# Fitting an antibody to ThiS

The surface this antibody covers on ThiS, a sulfur carrier protein from Pseudomonadota, takes in the first strands, nearby loops and part of a helix.

Target sequence: MNISINGEAREFDAPLTLLDLINLLELKGKRIAIEQNGEIVPKSQHGTTFLNEGDVLEMVVAVGGG

Starting antibody Fv: VH: QVQLVQSGAEVKKPGSSVKVSCKASGYTSSGYGIHWVRQAPGQGLEWMGIITFVSGATYYNQRFKGRVTITADESTSTAYMELSSLRSEDTAVYYCARREYDGRGLAYWGQGTLVTVSS VL: DIVMTQTPLSLSVTPGQPASISCRSSQSLVSIDGNSSLHWYLQKPGQSPQLLIYKVSNRASGVPDRFSGSGSGTDFTLKISRVEAEDVGVYYCMQTLGNPLTFGQGTKLEIK

The predicted pose of the binder on its target:
């Protein structure tokens, strides 16, 4: 499965949730805003939102405020 | 370096189940999923399914019609493949495999586990 | 399912001569990065498969430069410029574009 993360193509195994991706990228516990194909995905949905071939993600890690 | 070490060979009767283990070592903290691939004697490679890291999400090749169950124990870095309702056609070498960093192809393979199903 | 078809299924080669193996997919393997998700493996006698080539043309670590891959979309080729005795085994193409992952039937390479 190939997806774009912040403009960079990456290949991963499928199935993969947004929470799985966060853990794989070692971002667990950080405040992260995720937009999938132009739609914001709330944190409560990260564990149940699957990635698909060709998905475009924008991921922003919050700094400071916790 | 990455190593995948599988459990030993098994001889099973038709109608029983087999559970093959695959222990990963040489990885630091994150890993890709564990794939399972089988090869009947003198035949090609057949992909059975995958378990992905952390969530335990699985995808099974529909050819096995729900006879395959893949699980993992992250604390021991071990994946398991269980094949139920065994038939003689299930006689094969069973491999676990995983991707290289960046997810490029199946770069790491276990040594294989021969499962023989005979009456 | 994406069907992968290899030709030939068997190949007998004189040492030092070239070899060529074709792999065709039932649909395009081109992904969003513009590359095709097609890989080549060698299974030497009595061994597990080993990755030779990933994403069409990239040699895996430790693979000699006599191995090369080419193609795109649905048609792919593995070439060995000068076959050596250690190259005997079964060669497989595999796609990783979508689940289920699928392999070609294999091409057995022998030395004559």
């Amino acid at each position: 499965m190939n997806i774009s993360i912040n403009g960079e193509a990456r290949e991963f195994d499928a199935p993969l949730t947004l929470l799985d991706l966060i853990n794989l990228l070692e971002l667990k516990g950080k405040r992260i805003a995720i937009e999938q194909n132009g739609e914001i995905v709330p944190k409560s949905q990260h564990g149940t939102t699957f990635l698909n071939e060709g998905d475009v993600l924008e991921m922003v890690v919050a700094v400071g405020g916790g | 370096q990455v190593q995948l070490v599988q459990s030993g060979a098994e001889v099973k009767k038709p109608g029983s189940s087999v559970k093959v283990s695959c222990k990963a070592s040489g990885y630091t903290s994150s890993g890709y999923g564990i794939h399972w691939v089988r090869q009947a004697p003198g035949q090609g490679l057949e992909w059975m399914g995958i378990i992905t890291f952390v969530s335990g999400a699985t995808y099974y090749n529909q050819r096995f019609k729900g006879r395959v169950t893949i699980t993992a124990d992250e604390s021991t870095s071990t994946a398991y493949m269980e094949l139920s309702s065994l038939r003689s056609e299930d006689t094969a070498v069973y491999y676990c495999a995983r991707r290289e960093y960046d997810g490029r192809g199946l770069a790491y393979w276990g040594q294989g586990t021969l499962v023989t199903v005979s009456s | 399912d994406i069907v992968m078809t290899q030709t030939p299924l068997s190949l007998s080669v004189t040492p030092g001569q070239p070899a060529s193996i074709s792999c065709r997919s039932s649909q395009s393997l081109v992904s969003i990065d513009g590359n095709s998700s097609l890989h080549w493996y060698l299974q030497k006698p009595g061994q597990s498969p080993q990755l030779l080539i990933y994403k069409v043309s990239n040699r895996a670590s430790g693979v000699p430069d006599r191995f090369s891959g080419s193609g795109s979309g649905t048609d792919f080729t593995l070439k060995i410029s000068r076959v050596e005795a250690e190259d005997v085994g079964v060669y497989y193409c595999m796609q990783t574009l979508g689940n289920p992952l699928t392999f070609g039937q294999g091409t057995k390479l022998e030395i004559k």

The prefixes H: and L: mark the binder's heavy and light chains, and unprefixed residues belong to the target. Numbering is sequential along each chain. All structures and changes in binding are computed, and no measurement confirms them. Each mutant is made from, and compared with, the best design so far, called the incumbent.

## Mutant 1

L:Ser31 rests against Asn2. Is binding better, worse or the same with aspartate in its place?

Prediction: Worse. No reliable pose emerges. A negative charge may be unwelcome near the acidic Glu11 and Glu53.

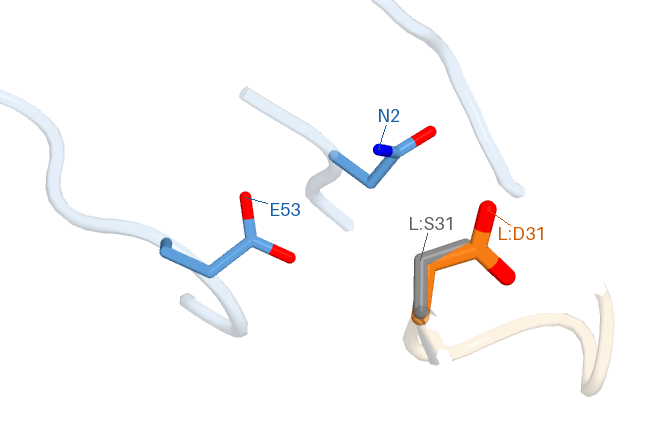
Aspartate (orange) in place of L:Ser31 (gray), with the target's Asn2 and Glu53 in blue. Dashes in these pictures mark polar contacts in a single prediction; the description keeps to bonds found in a majority of the models.

## Mutant 2

H:His35 lies against Asp13 and hydrogen-bonds to it. Does tyrosine in its place give ThiS a stronger partner?

Prediction: No, a weaker one. The binder cannot be placed with confidence. Tyrosine is probably too long to reproduce histidine's bond.

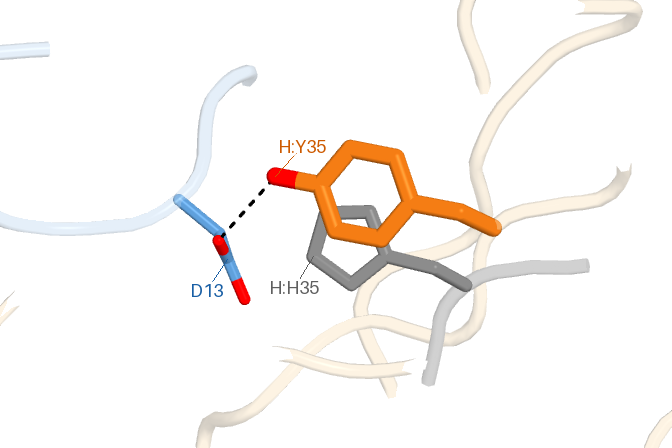
Tyrosine in place of H:His35, with Asp13.

## Mutant 3

L:Asn99 hydrogen-bonds to the backbone of Ala14. Does valine in its place reduce the binder's hold?

Prediction: Yes, greatly. The complex has no dependable arrangement. Valine's side chain cannot form hydrogen bonds, so an anchor is presumably lost.

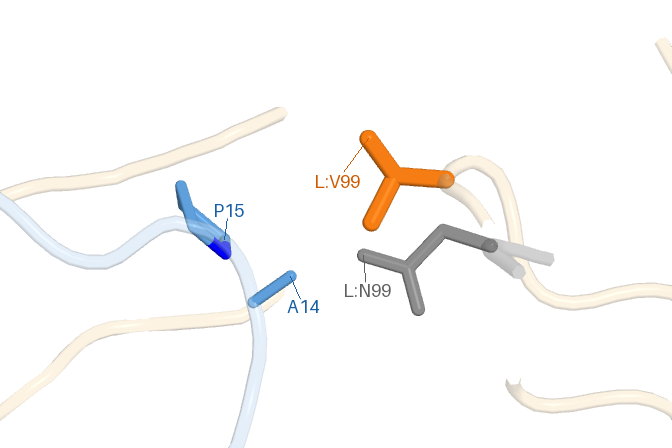
Valine in place of L:Asn99, with Ala14 and Pro15.

## Mutant 4

Is binding tighter or looser with glutamate in place of L:Ser31, which touches Asn2?

Prediction: Looser, with an uncertain pose. Acids of two lengths now fare poorly here, suggesting that charge is the trouble.

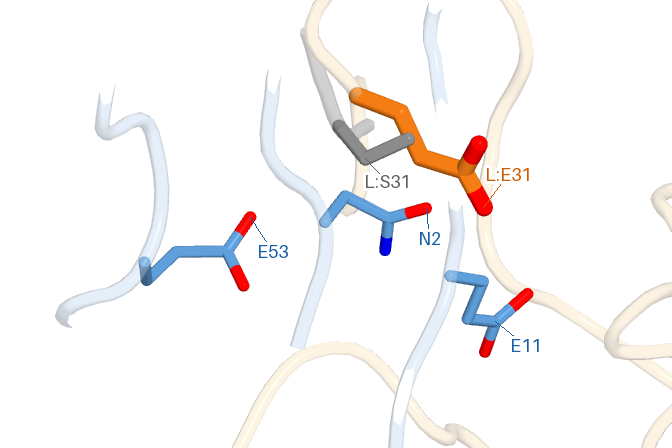
Glutamate in place of L:Ser31, with Asn2, Glu11 and Glu53.

## Mutant 5

H:Thr58, in the heavy chain's second binding loop (CDR-H2), only grazes Pro15. What does lysine in its place do to the interaction?

Prediction: It tightens it, and this mutant becomes the incumbent. Lysine also just brushes Pro15, but hydrogen bonds appear from H:Ser29 to the Asn23 backbone and from L:Ser37 to Glu11. The benefit seems indirect, and positive charge may suit this acidic target.

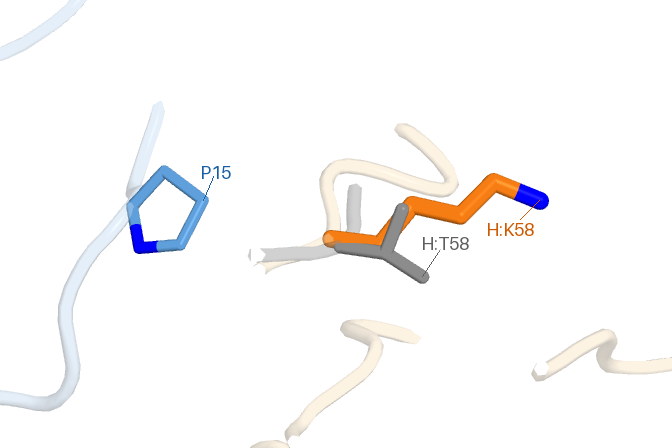
Lysine in place of H:Thr58, with Pro15.

## Mutant 6

H:Ala57 nestles against Pro15 and Phe50. Is binding better, worse or unchanged with tyrosine in its place?

Prediction: Far worse. No convincing pose is found. A space that fits a methyl group probably cannot take an aromatic ring.

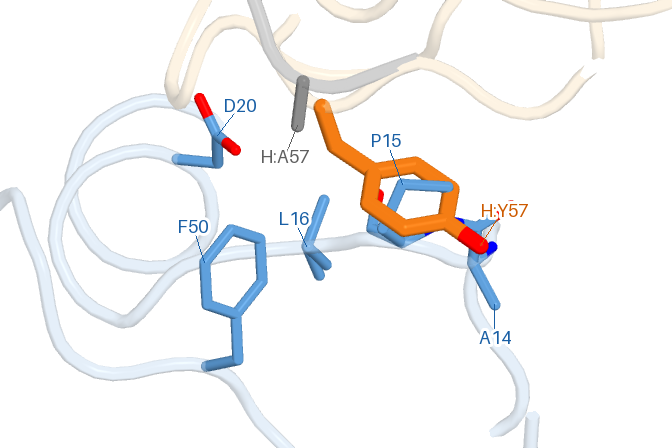
Tyrosine in place of H:Ala57, laid onto the earlier pose, with Ala14, Pro15, Leu16, Asp20 and Phe50.

## Mutant 7

H:Val54 leans on Leu19 and Asn23. Does isoleucine in its place make a stronger partner?

Prediction: No, a much weaker one. Isoleucine meets Asp20, Asn23 and Leu24, and the light chain gains contacts with Glu53 and Gly54. However, H:Ser29 and H:Thr52 lose their hydrogen bonds to the helix, and H:Tyr32 leaves Leu24. The extra carbon may nudge the heavy loops out of position.

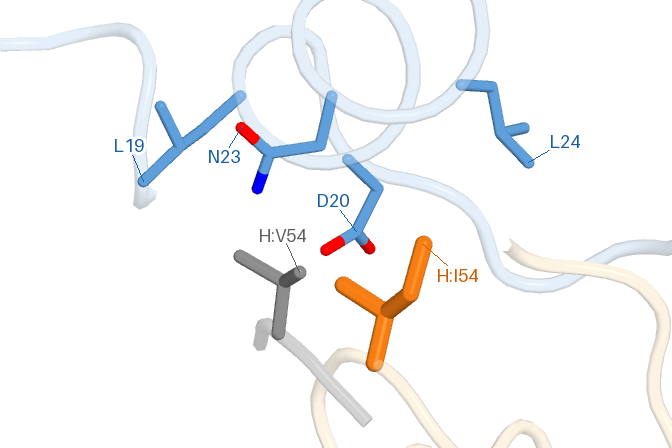
Isoleucine in place of H:Val54, with Leu19, Asp20, Asn23 and Leu24.

## Mutant 8

H:Arg99, in CDR-H3, forms salt bridges with Glu11 and Asp13. Does lysine in its place weaken the hold?

Prediction: Yes, sharply. Lysine keeps both bridges and presses against Asp13, while H:Val54 and L:Ile32 gain contacts. Yet H:Ser29, H:Tyr32 and H:Thr52 lose the same helix contacts as in mutant 7, which may contribute to the decline.

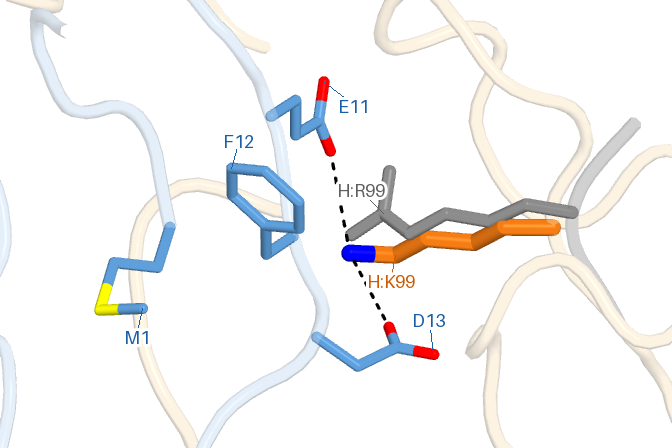
Lysine in place of H:Arg99, the old binder laid onto the new pose, with Met1, Glu11, Phe12 and Asp13.

## Mutant 9

Is binding tighter or looser with serine in place of H:Arg99, the partner of Glu11 and Asp13?

Prediction: Much looser. Serine makes no lasting contact, and the pose shifts. H:Trp47 and H:Ile50 meet Pro15, but the losses include the backbone bond from H:Gly33 to Asp13. The two acids appear to need a positive charge within reach.

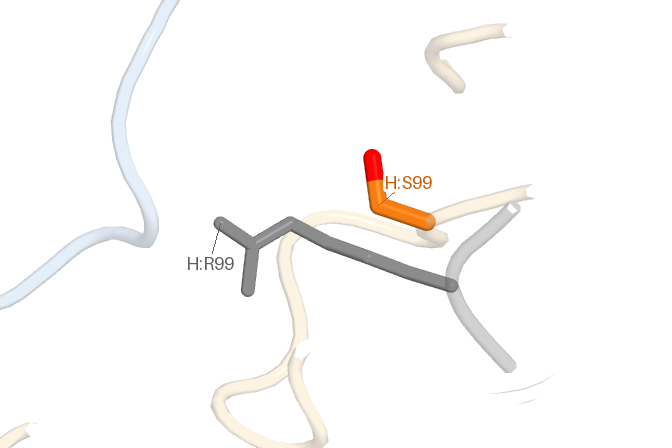
Serine in place of H:Arg99, the old binder laid onto the new pose.

## Mutant 10

L:Ser31 sits against Asn2. What does asparagine in its place do to the interaction?

Prediction: Nothing notable, so serine stays. Asparagine keeps the Asn2 contact. It is about the size of aspartate but neutral, which supports charge as the problem in mutants 1 and 4.

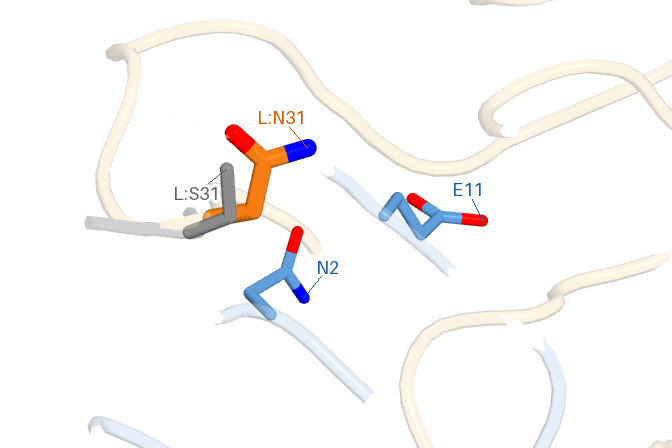
Asparagine in place of L:Ser31, with Asn2 and Glu11.

## Mutant 11

H:Phe53, in CDR-H2, has no consistent contact with ThiS. Is binding better, worse or the same with proline in its place?

Prediction: Better, and the mutation joins H:Lys58 in the incumbent. Proline only skims Asp20, while neighbouring H:Thr52 trades its hydrogen bond with Asp20 for one with the Pro15 backbone. Proline restricts backbone motion and may hold the loop in a useful shape.

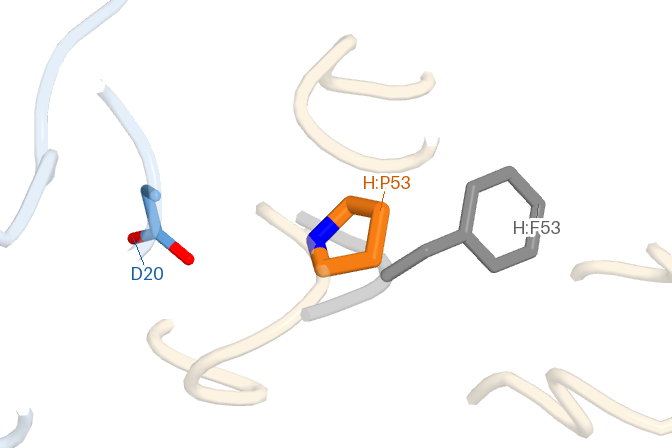
Proline in place of H:Phe53, with Asp20.

## Mutant 12

In this incumbent, H:Arg99 bridges Glu11 and Asp13 and lies against the latter. Does lysine in its place give ThiS a stronger partner?

Prediction: Yes, and this mutant takes over as incumbent. Lysine preserves those contacts. H:Tyr32 moves from Leu24 to Glu11 and Phe12, hydrogen-bonding to Glu11, while H:Ser30 and H:Thr52 give up contacts with the helix. Only H:Pro53 separates this design from mutant 8, so the proline seems to permit a fit in which the shorter cation works well.

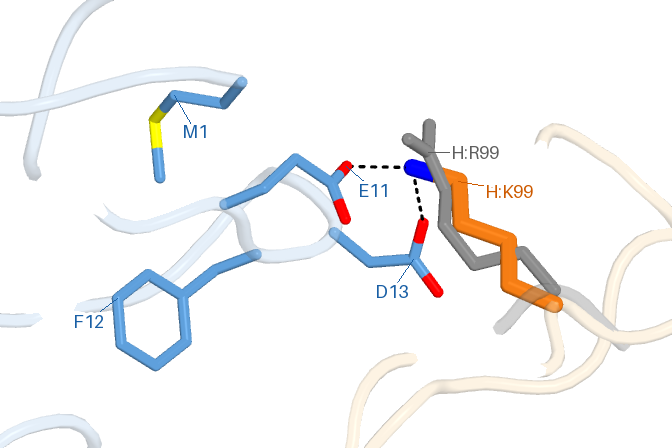
Lysine in place of H:Arg99, the old binder laid onto the new pose, with Met1, Glu11, Phe12 and Asp13.

## Mutant 13

H:Ala57 now rests on Pro15 alone. Does tyrosine in its place reduce the hold?

Prediction: Yes, severely. The pose is again unresolved, suggesting that the intervening mutations open no room for a ring.

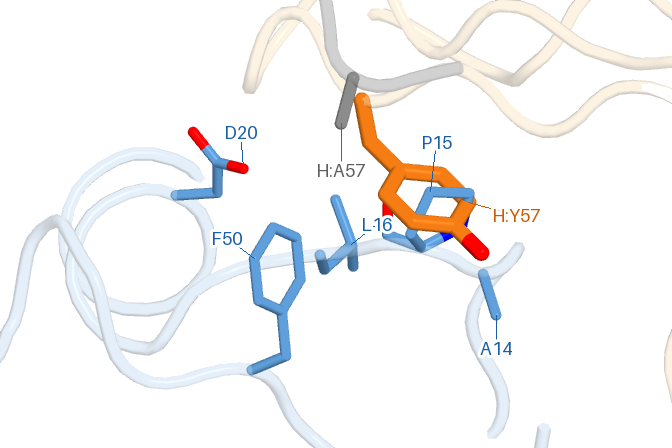
Tyrosine in place of H:Ala57, laid onto the earlier pose, with Ala14, Pro15, Leu16, Asp20 and Phe50.

## Mutant 14

L:Ser37, in CDR-L1, scarcely reaches Asn2. Is binding tighter or looser with asparagine in its place?

Prediction: Neither, really, and the incumbent stands. Both L:Asn37 and L:Ser31 gain hydrogen bonds to Asn2. These may merely replace bonds to water.

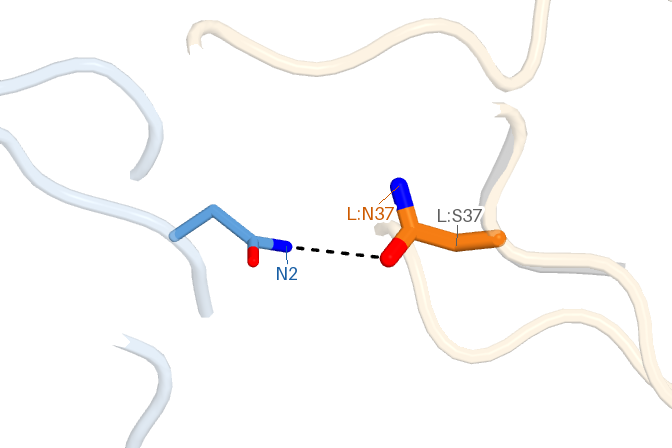
Asparagine in place of L:Ser37, with Asn2.

## Mutant 15

H:Gly103, in CDR-H3, hydrogen-bonds to Glu11 through its backbone. What does lysine in its place do to the interaction?

Prediction: It loosens it. Lysine finds no stable partner and the backbone bond disappears, although H:Arg104 gains contacts with Asn2 and Glu11. The lost bond may depend on glycine's flexibility.

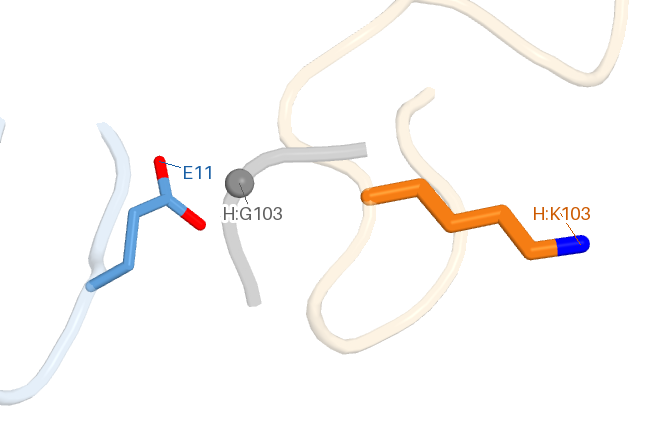
Lysine in place of H:Gly103, with Glu11.

## Mutant 16

H:Tyr59 makes only glancing contact with Pro15. Is binding better, worse or the same with leucine in its place?

Prediction: Far worse, with no trustworthy pose. So slight a contact does not explain the loss, though the ring might support the surrounding loops.

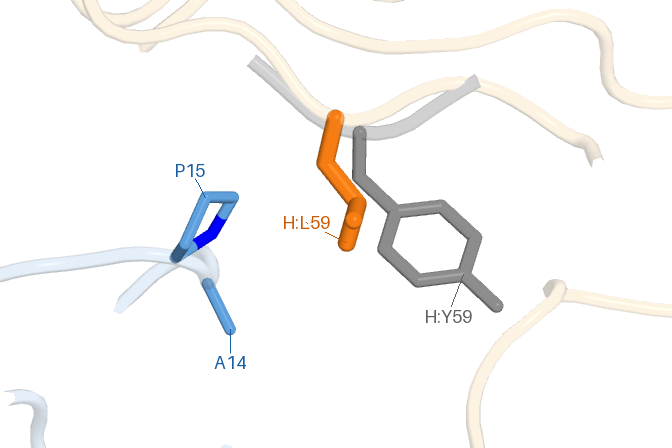
Leucine in place of H:Tyr59, laid onto the earlier pose, with Ala14 and Pro15.

## What ThiS asks of a binder

The best design is mutant 12, predicted to bind far better than the start. It carries lysine in place of H:Thr58, proline in place of H:Phe53 and lysine in place of H:Arg99.

Final sequence: VH: QVQLVQSGAEVKKPGSSVKVSCKASGYTSSGYGIHWVRQAPGQGLEWMGIITPVSGAKYYNQRFKGRVTITADESTSTAYMELSSLRSEDTAVYYCARKEYDGRGLAYWGQGTLVTVSS VL: DIVMTQTPLSLSVTPGQPASISCRSSQSLVSIDGNSSLHWYLQKPGQSPQLLIYKVSNRASGVPDRFSGSGSGTDFTLKISRVEAEDVGVYYCMQTLGNPLTFGQGTKLEIK

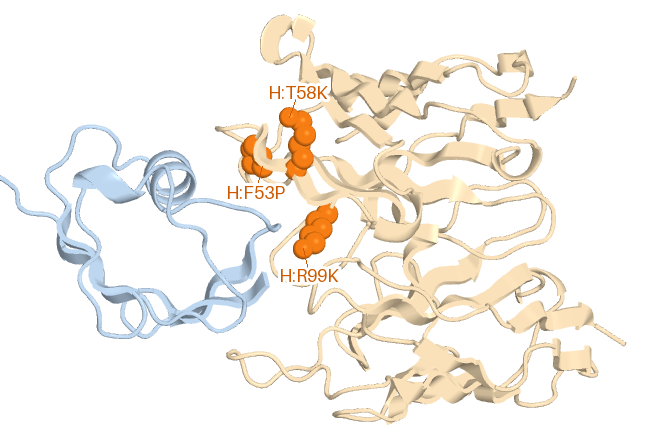
The final complex, with ThiS pale blue, the binder pale orange and the side chains that differ from the start as orange spheres.

The modelled interface centres on Glu11 and Asp13, held by H:Lys99 together with H:Tyr32, H:His35, H:Ile50 and the backbones of H:Gly33 and H:Gly103. H:Thr52, H:Ala57 and L:Asn99 grip the loop at Ala14 and Pro15. H:Val54 and H:Ser55 meet the helix, while L:Ser31 and L:Ile32 cover Asn2.

The predictions favor a positive side chain at H:99, with lysine preferred to arginine only once H:Pro53 is present. They favor H:Pro53 and H:Lys58 despite their minimal contact, along with hydrogen-bonding side chains at H:35 and L:99 and a small, neutral, polar one at L:31. They argue against acids at L:31, added bulk at H:Val54, H:Ala57 or H:Gly103, and trading the ring of H:Tyr59 for leucine.